Interviewer: The target is the nucleoid-associated protein YbaB from Micromonospora: MADRAARARTLSTQVQALTGSATSPDRSVQVTVDSSGLLIDLRLDERIRQHPSAQTARHIMDTTRAAHADLLKRLTEATTETLGDSDPTGRAVIDSYQRRLGAQESRPDVQR

The starting binder is a nanobody, numbered sequentially along its chain: EVQLVESGGGLVQAGGSLRLSCVASGITIEGSLNAWYRQPPGNERDWVATIIGNQTFYADSVKGRFTVSRDNAKNTLYLQMNSLEPEDTATYYCWDLAEDIWGQGTLVTVSS

Where does it sit?

Designer: On a helical surface formed mainly by target residues R4 to Q16 and T82 to R100. The binder's CDR3 lies near target R4, A8 and L83, CDR2 covers V15 and V93, and framework residues reach T89, A92 and R99. All structures and binding effects here come from computation, not experiment.

Interviewer: Binder F57, in CDR2, rests on target V93, S96 and Y97, and A98, in CDR3, on target A5. Is F57I+A98S expected to increase affinity?

Designer: No, a large decrease is expected, with no reliable pose. Losing the aromatic ring may matter, but this mutant cannot separate the two mutations.

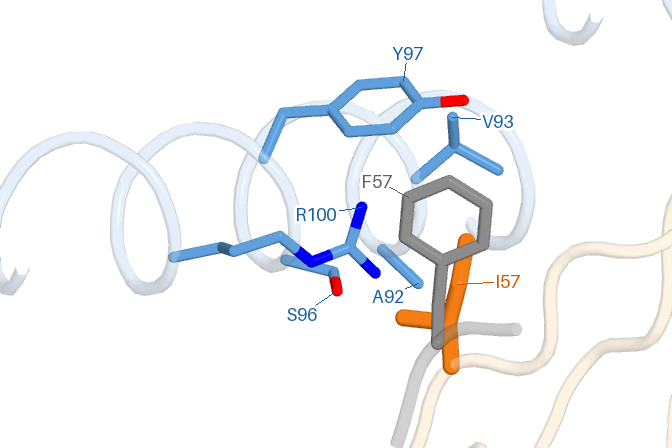
F57I beside target V93, S96 and Y97, with the old side chain gray, the new one orange and target residues blue. Here and below, any dashes link polar atoms that lie close in one sampled model; some don't hold up in repeat predictions, and the text doesn't count them.

Interviewer: Binder Y58, in CDR2, only grazes target S96 and R99. Would Y58S bind any differently?

Designer: Yes, more weakly in the prediction, and its placement is uncertain. Such light contacts explain little; the ring may support the binder's own structure.

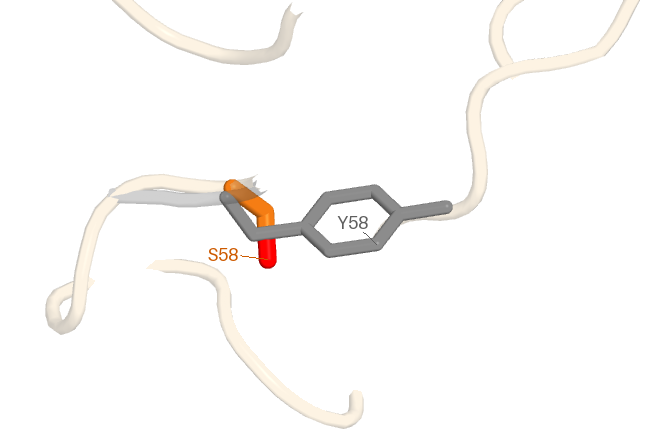
Y58S laid onto the earlier design's pose, with no target residue close enough to draw.

Interviewer: Binder W95, in CDR3, brushes target R4 and T89. Up, down or flat after W95D?

Designer: Sharply down, as modelled, with no trustworthy pose. A small charged group probably cannot fill the space left by tryptophan.

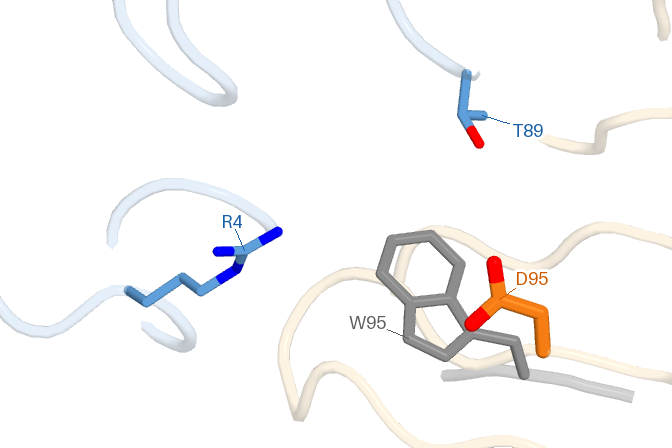
W95D with target R4 and T89.

Interviewer: Binder L97, in CDR3, packs against target A8 and L83, and its backbone hydrogen-bonds to R4. Should L97R raise affinity?

Designer: No, a steep fall is predicted, and no clear pose emerges. Arginine would bring positive charge to a nonpolar patch beside the target's own arginines.

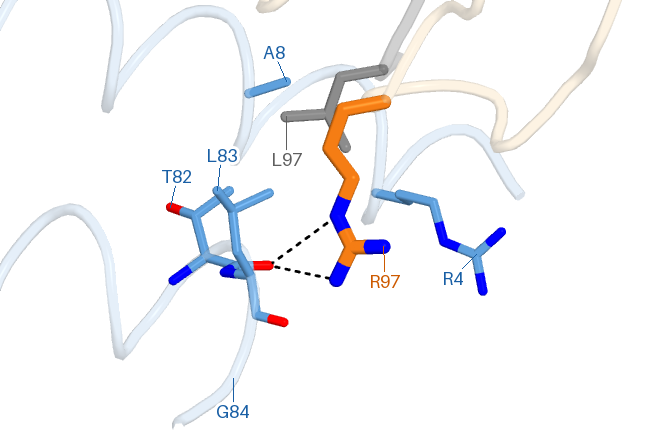
L97R with target R4, A8, T82 and L83.

Interviewer: Would L97Q, replacing that same leucine over target A8 and L83, change binding?

Designer: Yes, it is predicted to bind far more weakly, again without a dependable pose. Glutamine is neutral, so lost hydrophobic packing could explain both results.

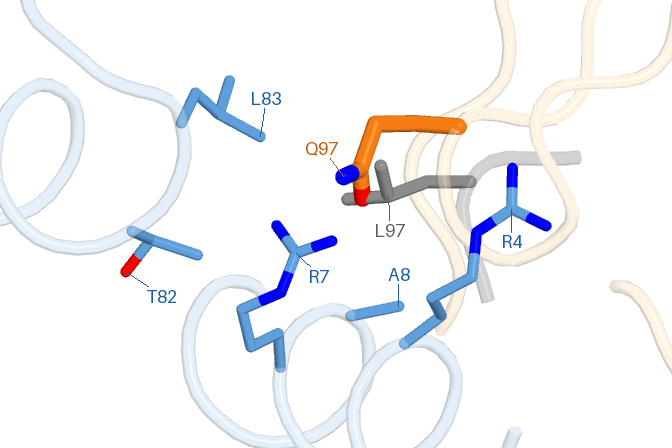
L97Q with target R4, R7, A8 and L83.

Interviewer: Binder S32, in CDR1, lightly touches target A8 and S12. Which way does S32H go?

Designer: Far down, by prediction, with the complex unresolved. A rigid, polar ring may fit poorly against this helix.

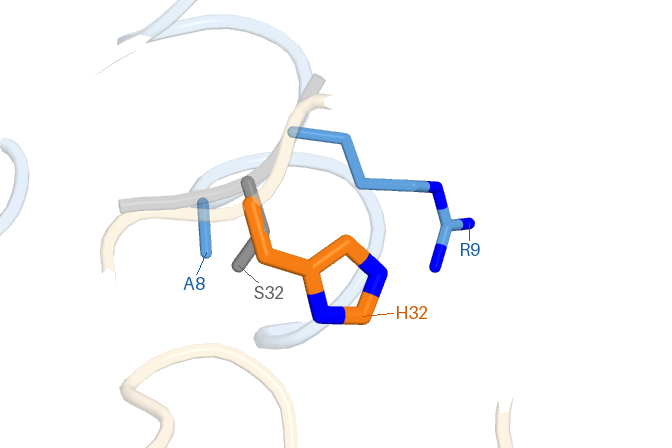
S32H with target A8 and R9.

Interviewer: In CDR3, E99 skims target M1, while D100 packs and forms a salt bridge with target R4. Is E99L+D100T expected to improve affinity?

Designer: No, a decrease is expected, and the pose is uncertain. Losing the salt bridge is a plausible cause, though two negative charges disappear together.

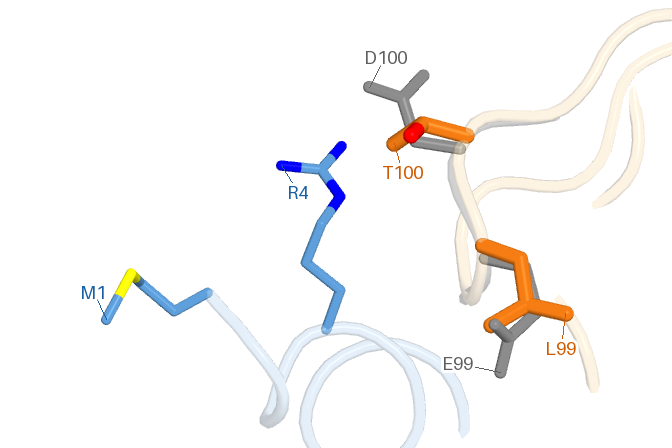
E99L+D100T with target M1 and R4.

Interviewer: Binder G31, in CDR1, just reaches target A8, R9 and S12, and A98 sits on A5. Would G31D+A98D alter binding?

Designer: Yes, modelled binding is much weaker, with no convincing pose. Despite nearby target arginines, either aspartate might be crowded or poorly solvated against the helix.

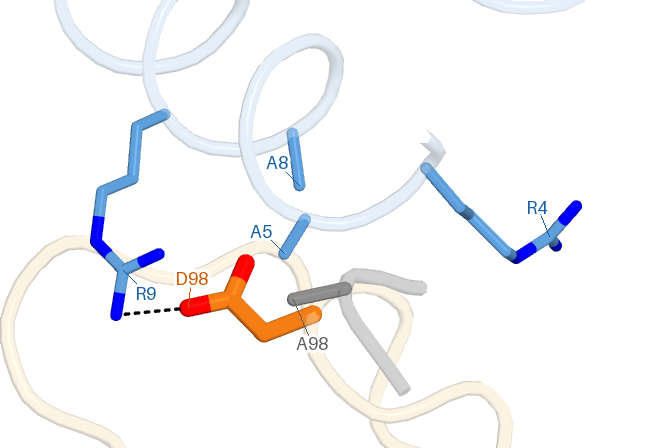
A98D with target R4, A5, A8 and R9.

Interviewer: Now A98S alone, at the binder alanine touching target A5. Up, down or flat?

Designer: Up, in the prediction, so it becomes the best design so far. Serine still packs on A5, and the contacts don't explain the gain. It does suggest F57I drove the first mutant's loss.

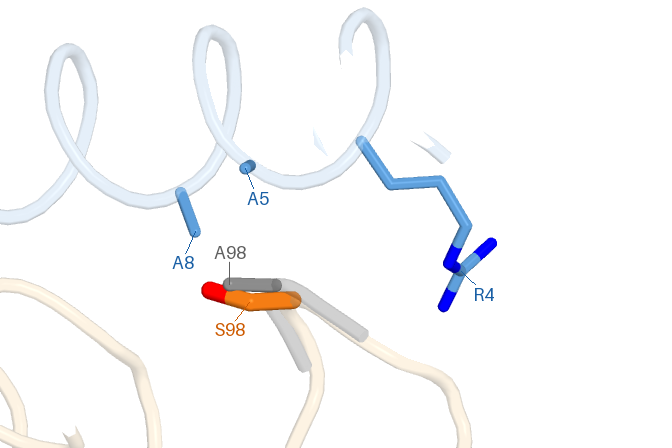
A98S with target R4, A5 and A8.

Interviewer: In this design, binder G31 makes a backbone-to-backbone hydrogen bond with target R9, and the backbone of Y58 bonds to target S96. Is G31T+Y58F expected to strengthen binding?

Designer: No, a decrease is expected. T31 merely packs on R9, and F58 only grazes S96 and R99. Both hydrogen bonds vanish, perhaps through small backbone shifts, but neither mutation is isolated.

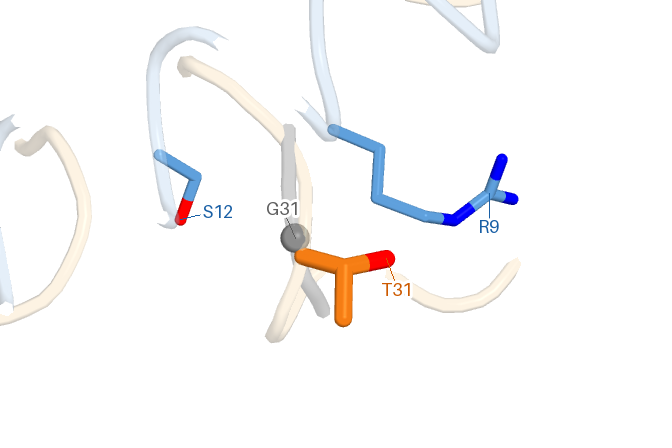
G31T with target R9 and S12.

Interviewer: Binder N54, in CDR2, lies against target Q16, and S98 against A5. Would N54D+S98A bind differently?

Designer: Yes, far more weakly, as computed. Both contacts persist, while binder G31 trades its hydrogen bond with target R9 for one with S12. Reverting the serine presumably costs something, and the added charge may cost more.

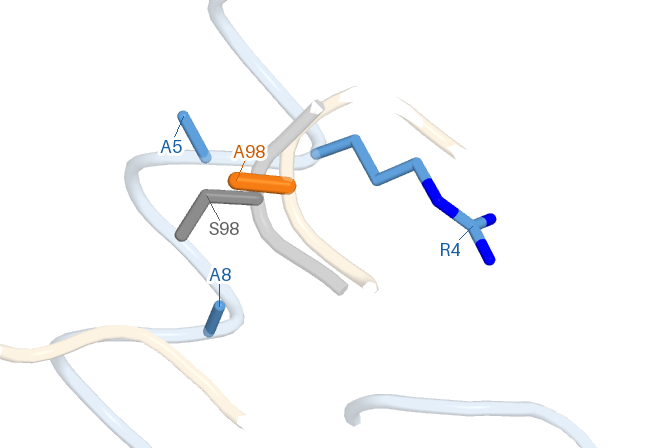
S98A with target R4, A5 and A8.

Interviewer: Binder Q55, in CDR2, packs on target V15 and S35 and hydrogen-bonds to S35 and R100. Up, down or flat after Q55N?

Designer: Steeply down in the prediction, with no secure pose. In this setting, the shorter amide may fall short of those partners.

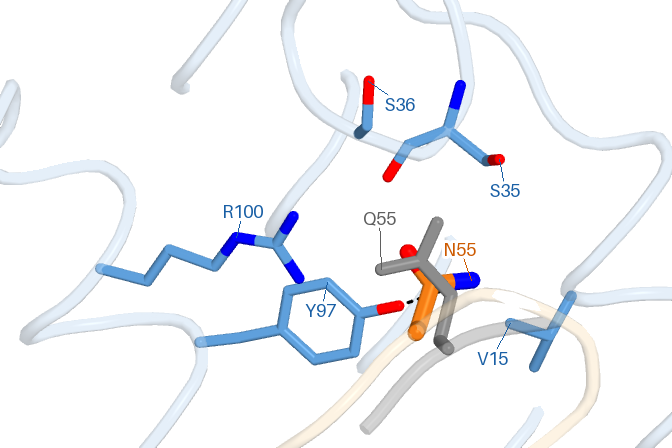
Q55N with target V15, S35 and R100.

Interviewer: Binder S32 now has just a glancing contact with target A8. Is S32I expected to increase affinity?

Designer: No, a decrease is expected. Isoleucine packs on target R9, but binder G31 again swaps its R9 bond for one with S12. The added packing may not repay that rearrangement.

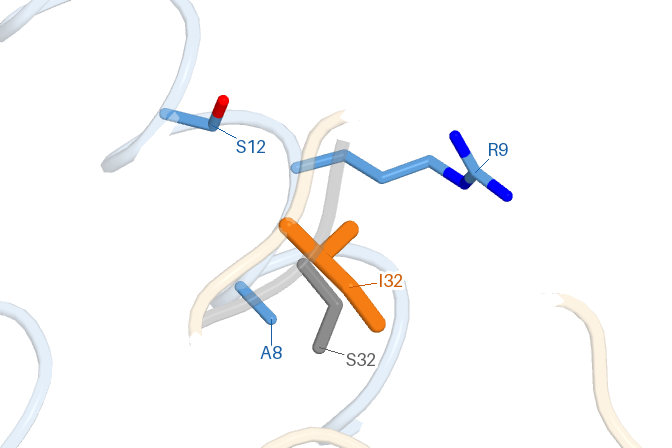
S32I with target A8, R9 and S12.

Interviewer: Back to binder L97, with its packing on target A8 and L83 and backbone bond to R4. Would L97Y change anything?

Designer: Yes, it is predicted to bind more strongly, and becomes the best design so far. Tyrosine keeps those contacts, adds packing on target R4 and T82, and hydrogen-bonds to R7 and the T82 backbone. Binder L33 also gains contact with target L83. The ring probably supplies the nonpolar surface that arginine and glutamine lack, while its hydroxyl reaches polar partners.

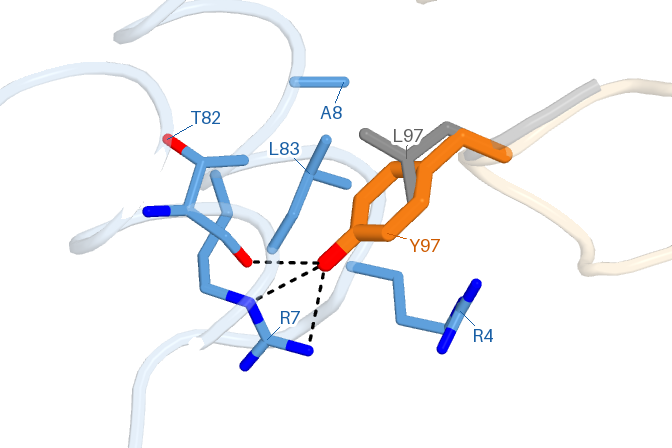
L97Y with target R4, R7, A8, T82 and L83.

Interviewer: Binder D100 still packs against target R4 and forms its salt bridge. Where does D100E take binding?

Designer: A long way down, as modelled. Glutamate keeps both interactions, so the contacts don't account for it. Charge alone seems insufficient here.

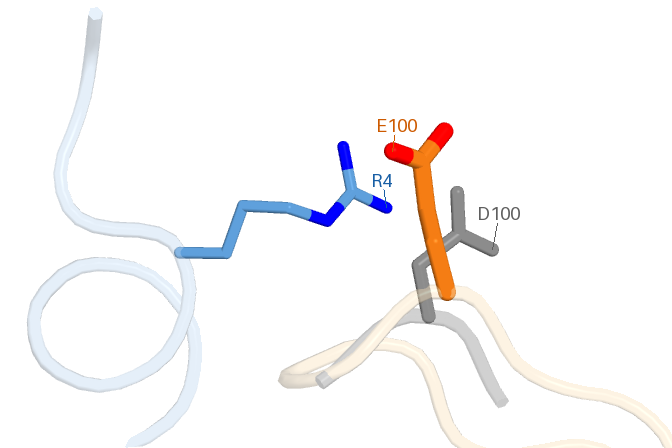
D100E with target R4.

Interviewer: Binder S32 grazes target A8, while Q55 now packs on V15 and hydrogen-bonds to S35. Is S32I+Q55N expected to raise affinity?

Designer: Yes, an increase is expected, making this the best design so far. I32 packs on target A8 and R9, while N55 keeps V15 and hydrogen-bonds to Q16. Binder E30 gains a salt bridge with R9 as G31 loses its bond there. Each mutation alone was unfavorable before L97Y, so the gain may depend on their pairing, on the tyrosine, or both.

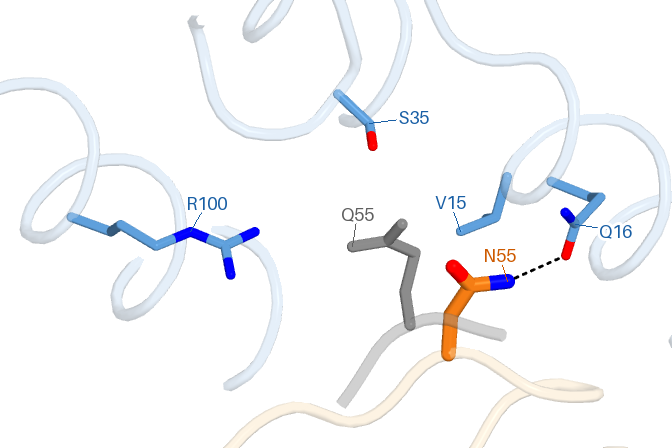
Q55N with target V15, Q16, S35 and R100.

Interviewer: Binder T50, in CDR2, nestles against target T89 and V93. Would T50Y bind any differently?

Designer: Yes, much more weakly by prediction, with no settled pose. There is probably no room for a ring where threonine already meets the helix.

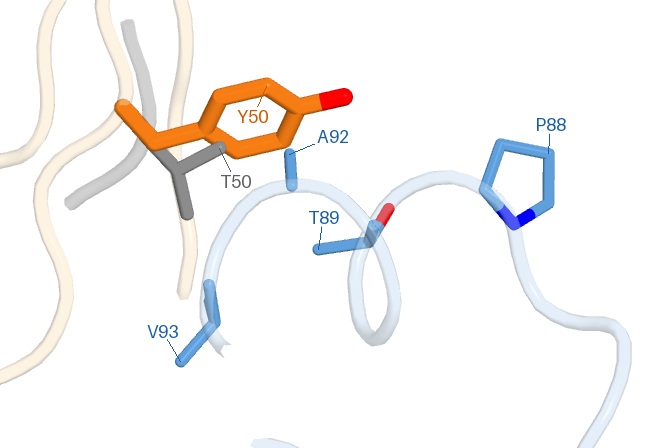
T50Y with target P88, T89, A92 and V93.

Interviewer: Binder G53, in CDR2, makes only faint contact with target S12. Up, down or flat after G53Y?

Designer: Heavily down, as computed. Tyrosine packs on target V15 and Q16, and binder G31 gains a bond to S12. But E30 loses its salt bridge to R9, I52 its packing on S12, and N55 its bond to Q16. The bulk seems to displace its neighbors.

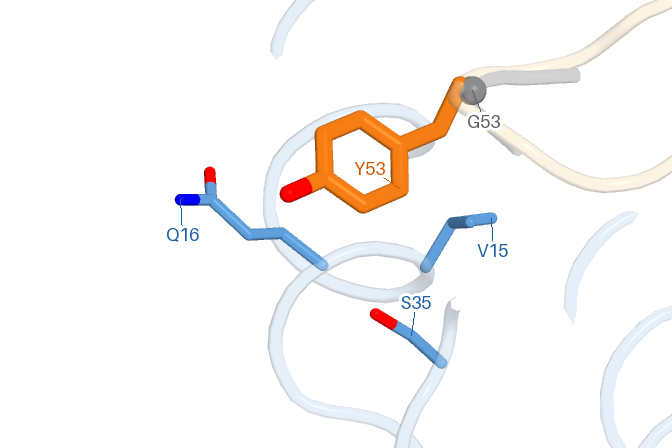
G53Y with target V15, Q16 and S35, the old binder laid onto the new pose.

Interviewer: Binder F57 packs on target V93 and Y97. The binder's own Y97 contacts target R4, R7, A8, T82 and L83. Is F57L+Y97H expected to increase affinity?

Designer: No, a large decrease is expected, without a credible pose. Leucine gives up an aromatic ring, and histidine lacks tyrosine's reach and nonpolar surface. Either could be responsible.

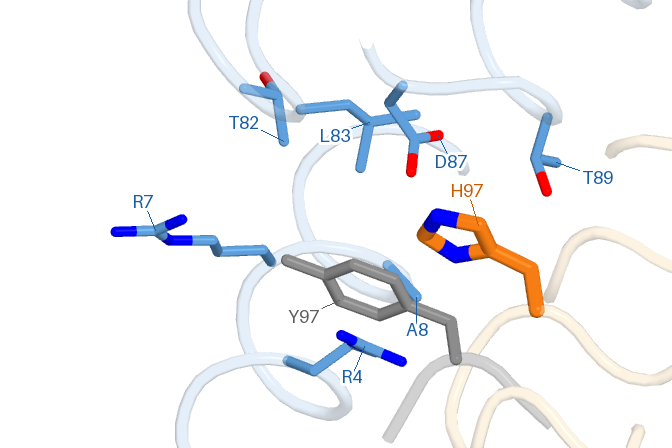
Y97H with target R4, R7, A8, T82 and L83.

Interviewer: Which design comes out best overall?

Designer: The one carrying S32I+Q55N+L97Y+A98S. Its interface is confidently modelled, and it is predicted to bind far better than the start. Its sequence is: EVQLVESGGGLVQAGGSLRLSCVASGITIEGILNAWYRQPPGNERDWVATIIGNNTFYADSVKGRFTVSRDNAKNTLYLQMNSLEPEDTATYYCWDYSEDIWGQGTLVTVSS

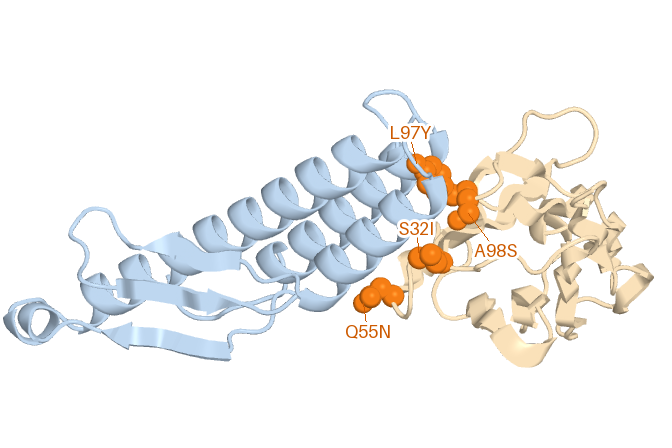
The final complex, with the target pale blue, the binder pale orange and side chains that differ from the start as orange spheres.

Interviewer: So what does this target want from a binder?

Designer: The predictions favor tyrosine at binder position 97, covering target A8 and L83 while hydrogen-bonding to R7 and the T82 backbone. Beside it they favor a small serine at 98 and aspartate at 100, paired with target R4.

Against target T89 and V93, they favor a compact threonine at binder 50 with tryptophan at 95 and probably phenylalanine at 57, though that residue is never changed alone. Binder Y37, W47 and I52 also contact the helices, but go untested. Near target R9, V15 and Q16, they favor binder I32 and N55 together, in a design that has Y97.

They disfavor bulk at binder 50 and 53, histidine at 32, aspartate at 95, serine at 58, arginine or glutamine at 97, and even glutamate at 100. Adding acids simply because the target is rich in arginine brings no predicted benefit in these mutants; fit appears to matter as much as charge.